Designing a nanobody against a thiamine phosphate synthase/TenI domain protein

The target, from Candidatus Pelagibacterales: MPKNIALIYRNYEKKPSKLLITKIRNYCKKREIKFYLANNYKMAVNLNLDGVYLPSFNKQIIFNIFSKRKNFLVLGSAHNIQEIITKQKQGCKLIFLAPIFKVNKKKHFLGINKFNQLSVNKKINFIALGGINNLNIKKINLLNCYGFAGISWIKKNGLRKLRPFLNCLNLQ

The starting nanobody: EVQLVESGGGLVQAGGSLRLFCAASGFTVSSEEMAWLRQAPGKRREWVALISPGGGTFYADSVKDRFTISRDNAKNTVSLQMNSLKPEDTAIYFCARLYFDLPDLWGQGTQVTVSS

A model of the two together, with the target as the first chain:
């Protein structure tokens, strides 16, 4: 896998297999791939993962969050200003805003103006996600974003310009 | 053309049960992250339940142990079994497909009314 790839384990089972997560961690370490676990702060810290991912529907404020490692990163996703505020309270340093462009011809996408409205005057780095393809990739330059991501983008374009943050892989 | 259509809503007595269905067309539910959300009168839409392609689930604390999300790959549907219903479960229930945990497709919703 290219170096600009991160894995986020998002199989939202209550207790993910510690053995499986350890195997994925070791795989990622050997390849210099960042590895994040959804929701389970304790396991992410105990297994020395690169951080945790907090989906938009997770509204819990965790009292025992500590990031003693300077490289432990809290990621989040959001659709609107209220969810962004929640992610800030949860300690997220990077927030995915999605979908930025139209996906599957549906009405729920942000577009450039809304993305920039949501990201203005925030002390958080925002990552553009959703609907990014070869036809609209240059429009990323119009966004106030730290970077962008896509799930299938690696196969088609590799890891190219504009410091793409990651293609995100869903693991079962 | 991709579409989600909810059904199964209605009026039910407190303590009763109801099963909601979500029929998908234009894509395969087994390969997608699918969810149920609800919106009560005068309230914001809230997450209810989620099922991942690998079978993992997530439930809001308010419905945990009472609601069960599942899918039927043969019928290309997602369902929500709702037991021990309470008046505060009264809401319009929406089925959604997610892209990286964010809705990118949802239906018109189905009304569930729980009387005391």
């Amino acid at each position: 896998m290219p170096k600009n790839i991160a894995l986020i384990y998002r199989n939202y089972e209550k207790k993910p297999s510690k053995l499986l997560i350890t195997k994925i961690r070791n795989y990622c370490k050997k390849r210099e791939i960042k590895f994040y676990l959804a929701n389970n702060y304790k396991m992410a810290v105990n297994l020395n993962l690169d951080g945790v991912y907090l989906p938009s529907f997770n509204k819990q404020i965790i009292f025992n969050i500590f990031s003693k490692r300077k490289n432990f990163l809290v990621l989040g996703s959001a659709h609107n200003i209220q969810e962004i505020i929640t992610k800030q309270k949860q300690g997220c340093k990077l927030i995915f805003l999605a979908p930025i462009f139209k996906v599957n011809k549906k009405k729920h996408f942000l577009g450039i103006n809304k993305f920039n409205q949501l990201s203005v005057n925030k002390k958080i780095n925002f990552i553009a996600l959703g609907g990014i393809n070869n036809l609209n990739i240059k429009k990323i330059n119009l966004l106030n974003c730290y970077g962008f991501a896509g799930i299938s983008w690696i196969k088609k374009n590799g890891l190219r310009k504009l410091r793409p943050f990651l293609n995100c892989l869903n693991l079962q | 053309e991709v579409q989600l259509v909810e059904s199964g809503g209605g009026l039910v007595q407190a303590g009763g049960s109801l099963r909601l269905f979500c029929a998908a067309s234009g894509f395969t539910v087994s390969s997608e992250e699918m969810a149920w959300l609800r919106q009560a009168p005068g309230k914001r839409r809230e997450w209810v339940a989620l099922i991942s392609p690998g079978g993992g689930t997530f439930y809001a604390d308010s419905v945990k142990d009472r609601f069960t999300i599942s899918r039927d790959n043969a019928k290309n549907t997602v369902s929500l079994q709702m037991n021990s219903l309470k008046p505060e479960d009264t809401a319009i229930y929406f089925c959604a497909r997610l892209y990286f945990d964010l809705p990118d497709l949802w239906g018109q919703g189905t009304q569930v009314t729980v009387s005391s």

The site spans several target strands and loops. At the start, the binder's CDR3 reaches target Arg10, Tyr53, Phe96, His79 and Leu129, while CDR2 lies beside target Asn11, Tyr12 and Phe57. Numbering is sequential along each chain and follows no antibody scheme. All structures and outcomes here are computed, and none comes from an experiment. Each design makes changes to the binder in the best design so far, called the reference.

Model output for Asp104Tyr in CDR3 shows greatly improved binding. The aspartate only grazes target Lys106, whereas the tyrosine lies against Pro99, Val103 and Lys106. A broad ring probably suits these nonpolar surfaces, outweighing a lost hydrogen bond between binder Ser52 and target Asn11. This design becomes the reference.

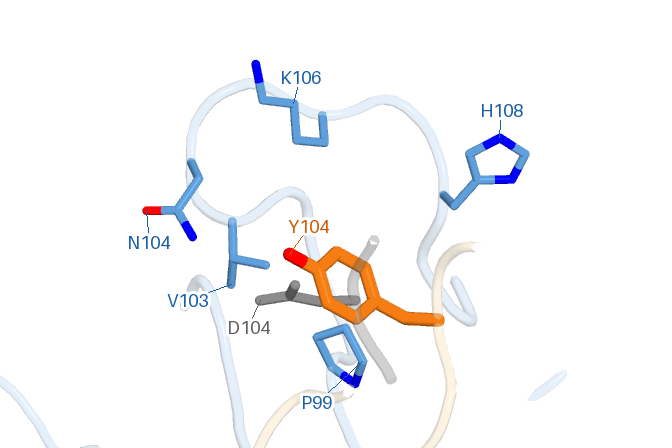
Asp104Tyr beside target Pro99, Val103 and Lys106, with the old side chain gray, the new one orange and target residues blue. Here and below, any dashes link polar atoms that lie close in one sampled model; the text counts only contacts that most of the models share.

Asp101Glu, also in CDR3, is a predicted impairment. Aspartate forms a salt bridge with target Arg10 and hydrogen bonds to Tyr12, Tyr53 and the Ser56 backbone. Glutamate keeps these and adds one to Ser77, but stops packing against Tyr12. The binder shifts and trades contacts elsewhere, suggesting that the longer acid fits only by displacing its neighbors. Asp101 stays.

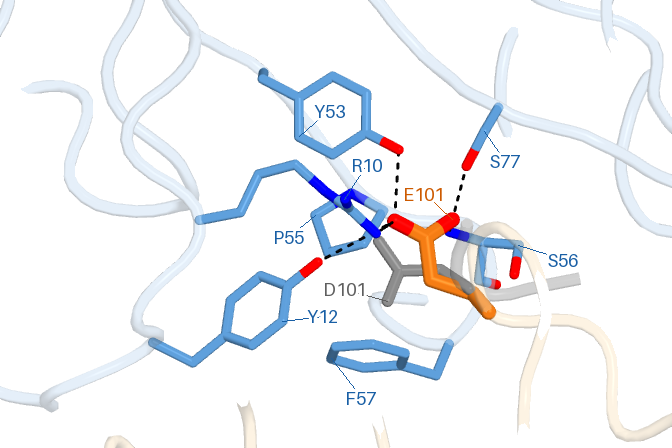
Asp101Glu with target Arg10, Tyr12, Tyr53 and Ser77.

Relative to the reference, Asp101Ser makes the modelled interaction much weaker. No reliable pose emerges. Serine cannot form the salt bridge with target Arg10 and is probably too short to reach both tyrosines, so the change is dropped.

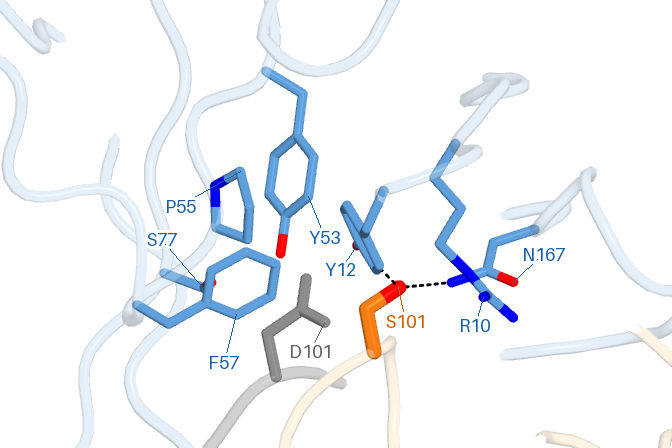
Asp101Ser with target Arg10, Tyr12 and Tyr53.

It would seem that Tyr99His in CDR3 leaves predicted affinity far lower. The tyrosine covers target Ala98, Pro99, Val103, Leu129 and Gly130, while the histidine design cannot be placed with confidence. A smaller, more polar ring likely serves this nonpolar patch poorly. Tyr99 is retained.

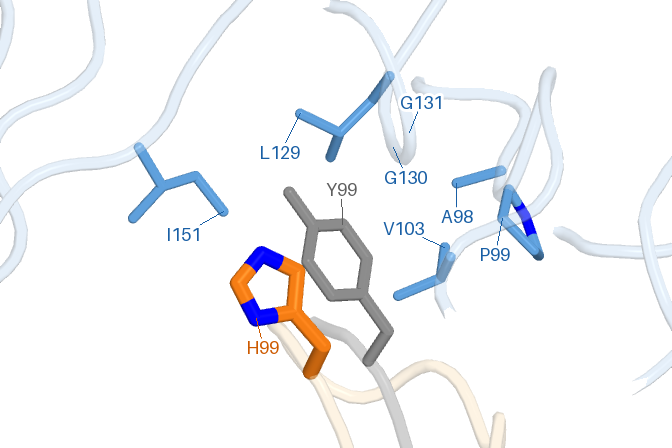
Tyr99His with target Ala98, Pro99, Val103 and Leu129.

With Leu102Ile introduced in CDR3, computed affinity falls sharply. Both side chains touch target Ser77, Ala78, His79 and Ala98, so the contacts do not explain the loss. Branching next to the backbone may strain the loop. The reference stands.

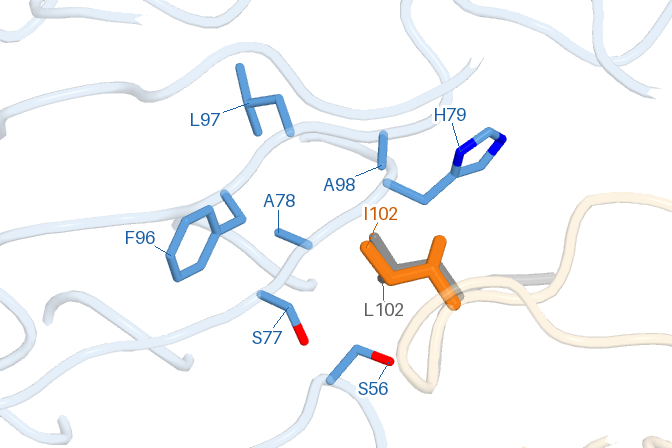
Leu102Ile with target Ser77, Ala78, His79 and Ala98.

For Phe100Lys in CDR3, the predicted verdict is strongly unfavorable. The phenylalanine sits among target Arg10, Tyr53, Phe96, Leu129 and Asn167, and the lysine design finds no dependable pose. Lysine would presumably bury a positive charge in a largely hydrophobic pocket beside an arginine. Phe100 stays.

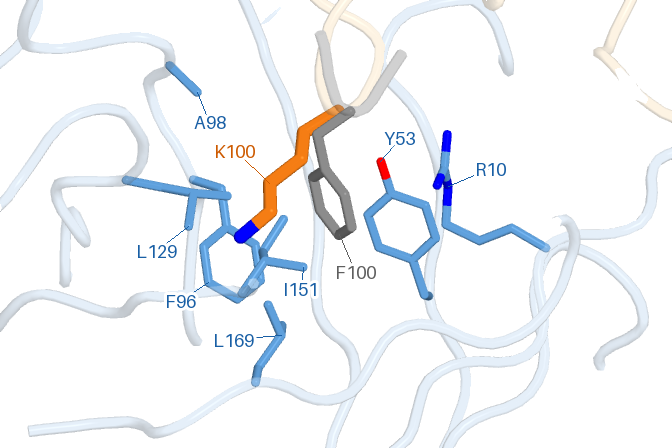
Phe100Lys, laid onto the earlier design's pose, with target Arg10, Tyr53, Phe96 and Leu129.

Model output for Phe58Ile in CDR2 shows impaired binding. Phenylalanine rests on target Phe57, and isoleucine touches both Phe57 and Tyr12. Binder Tyr99 loses target Pro99, though other CDR3 contacts appear. Giving up ring-to-ring packing may cost something here, but the contacts offer no clear cause. The reference is unchanged.

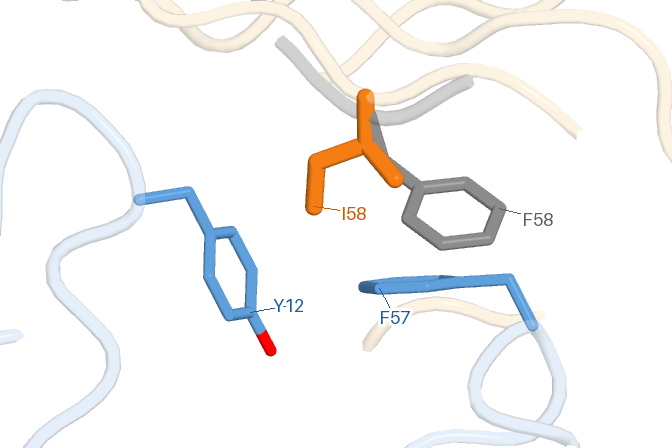
Phe58Ile with target Tyr12 and Phe57.

Together, Leu50Gln in CDR2 and Tyr104Phe and Leu105Val in CDR3 are a large predicted impairment. In the reference, Leu50 meets target Phe57, Tyr104 covers Pro99, Val103 and Lys106, and Leu105 brushes His108. The new design has no trustworthy pose. A polar glutamine against Phe57 is one possible cause, but the effects cannot be separated, and none of the changes is kept.

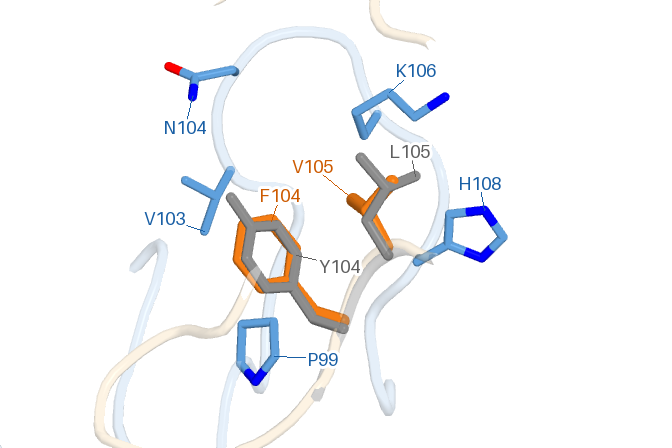
Tyr104Phe and Leu105Val with target Pro99, Val103, Lys106 and His108.

Relative to the reference, Leu102Ser makes the modelled interaction stronger. Serine gives up leucine's packing on target Ser77 and Ala78 but hydrogen bonds to His79 and the Ala98 backbone. Binder Tyr99 and Phe100 also reach target Ile151 and Ile8, respectively. Given the isoleucine result, this spot seems to prefer a small polar group to hydrophobic bulk. Ser102 is carried forward.

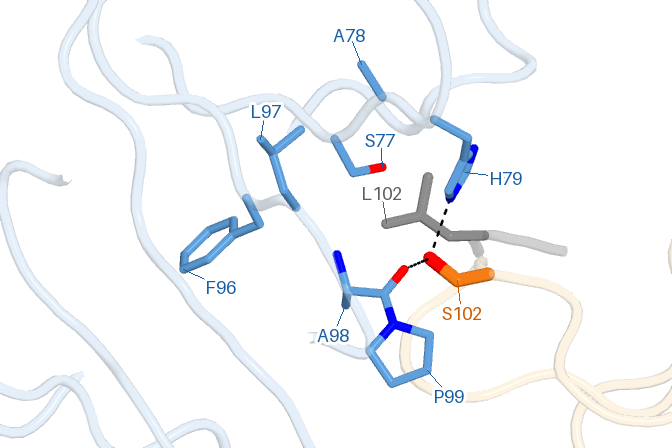
Leu102Ser with target Ser77, Ala78, His79 and Ala98.

Ser52Ala in CDR2 appears to leave predicted affinity higher. Serine hydrogen bonds to the backbone of target Asn11, while alanine only skims Asn11 and Tyr12. Binder Pro53 gains contact with target Pro164. The bond may have been worth little, with its loss letting the loop settle differently. Ala52 joins the reference.

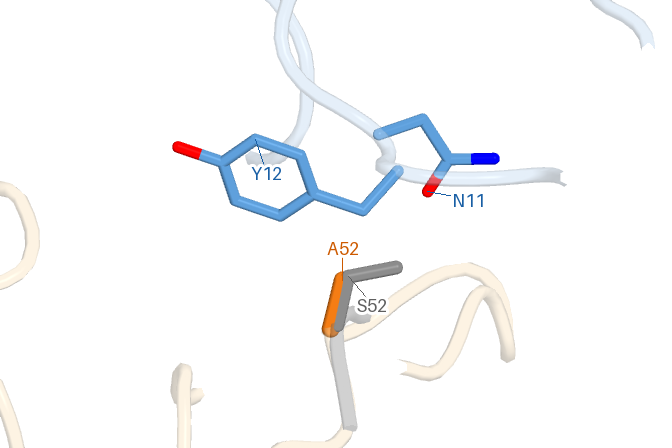
Ser52Ala with target Asn11 and Tyr12.

With Gly54Leu and Phe58Ile in CDR2 and Arg97Thr in CDR3, computed affinity rises. Gly54 hardly touches the target, whereas Leu54 packs against Glu13 and bonds to it through the binder backbone. Ile58 again adds target Tyr12 to Phe57. Arg97 grazes target Asn104, while Thr97 meets Lys106, as do binder Phe27 and, through a salt bridge, Glu32. Removing an arginine may ease the approach to this lysine-rich loop. No single change can take the credit, and Phe58Ile alone was unfavorable in an earlier background. All three are carried forward.

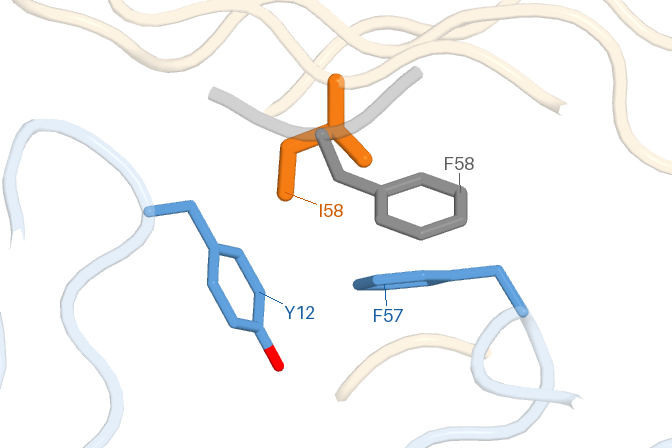
Phe58Ile with target Tyr12 and Phe57.

For Leu54Ile, the predicted verdict is strongly unfavorable. Isoleucine touches target Phe165 and loses leucine's packing and backbone bond with Glu13. Binder Ala52 also leaves target Tyr12 and Glu13, and binder Glu33 leaves Tyr12. Branching near the backbone probably disturbs the CDR2 turn. Leu54 stays.

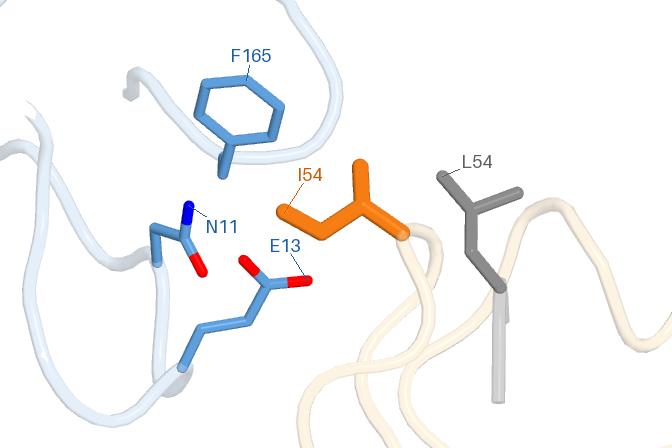
Leu54Ile with target Asn11, Glu13 and Phe165.

Model output for Gly56Tyr in CDR2 shows greatly impaired binding. The glycine backbone hydrogen bonds to target Glu13. Tyrosine trades that bond for packing on Tyr12, Glu13 and Phe165, and binder Ala52 and Glu33 lose the same contacts as with Leu54Ile. The bulky ring likely pushes the loop out of position, so Gly56 is retained.

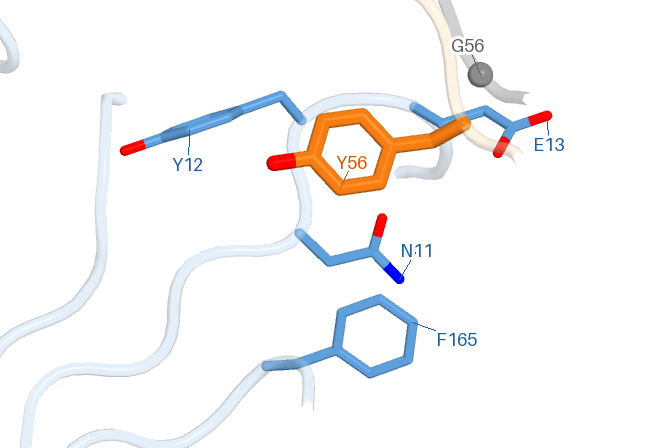
Gly56Tyr with target Tyr12, Glu13 and Phe165.

Glu32Leu in CDR1, Pro53Gly in CDR2 and Tyr104Ile in CDR3 are jointly a predicted impairment. Leu32 loses the salt bridge to target Lys106, and Gly53 loses a faint touch on Glu13. Ile104 keeps target Pro99, Lys106 and a backbone bond to His108, but gives up Val103 and a hydrogen bond to Asn104. A looser grip on this target loop is plausible, though no change is isolated. The reference stands.

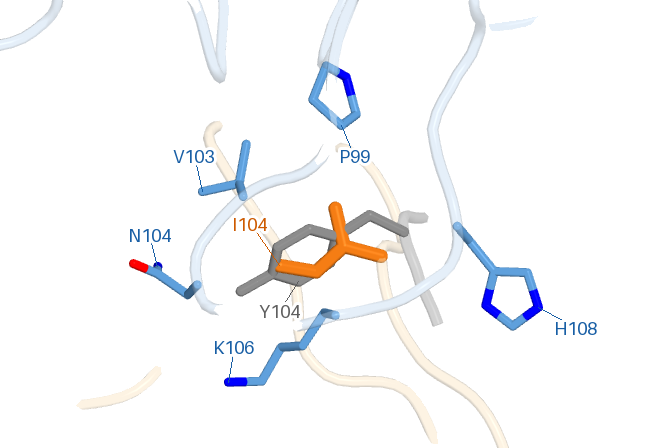
Tyr104Ile with target Pro99, Val103, Asn104, Lys106 and His108.

Relative to the reference, Asp101Lys makes the modelled interaction much weaker, and the pose becomes uncertain. A positive charge replaces the partner of target Arg10. Together with the glutamate and serine results, this suggests that both charge and length matter here. Asp101 stays.

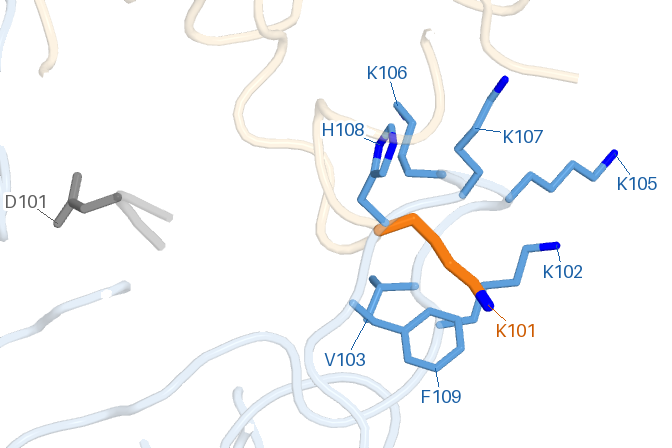
Asp101Lys, laid onto the earlier design's pose, with target Lys102, Lys105, Lys106 and His108.

The best design carries Ser52Ala, Gly54Leu, Phe58Ile, Arg97Thr, Leu102Ser and Asp104Tyr. It has a confidently modelled interface and is predicted to bind far better than the start.

Its sequence: EVQLVESGGGLVQAGGSLRLFCAASGFTVSSEEMAWLRQAPGKRREWVALIAPLGGTIYADSVKDRFTISRDNAKNTVSLQMNSLKPEDTAIYFCATLYFDSPYLWGQGTQVTVSS

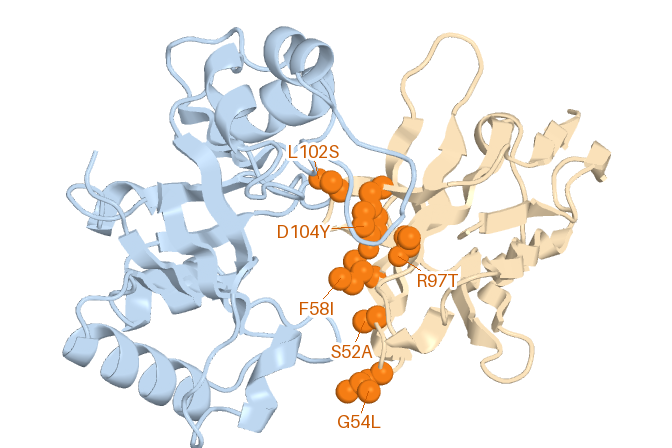
The whole final complex, with the target pale blue, the binder pale orange and side chains that differ from the start as orange spheres.

The predictions favor an interface centered on CDR3. Binder position 101 wants a short acid facing target Arg10, Tyr12 and Tyr53. Large aromatics suit the nonpolar surfaces: Phe100 in the pocket by target Phe96 and Leu129, and Tyr99 and Tyr104 against target Pro99 and Val103. Position 102 does best with a small hydroxyl near the target Ala98 backbone.

Around this core, the models favor Ala52, Leu54 and Gly56 in CDR2, holding the loop close to target Tyr12 and Glu13. The best design also keeps hydrophobic side chains against target Phe57 and acids opposite target Arg10 and Lys106, at binder positions 33 and 32, though their separate worth is unsettled. The predictions argue against lysine at 100 or 101, a longer or neutral side chain at 101, histidine at 99, isoleucine at 54 or 102, and a bulky ring at 56, even where the change adds contacts.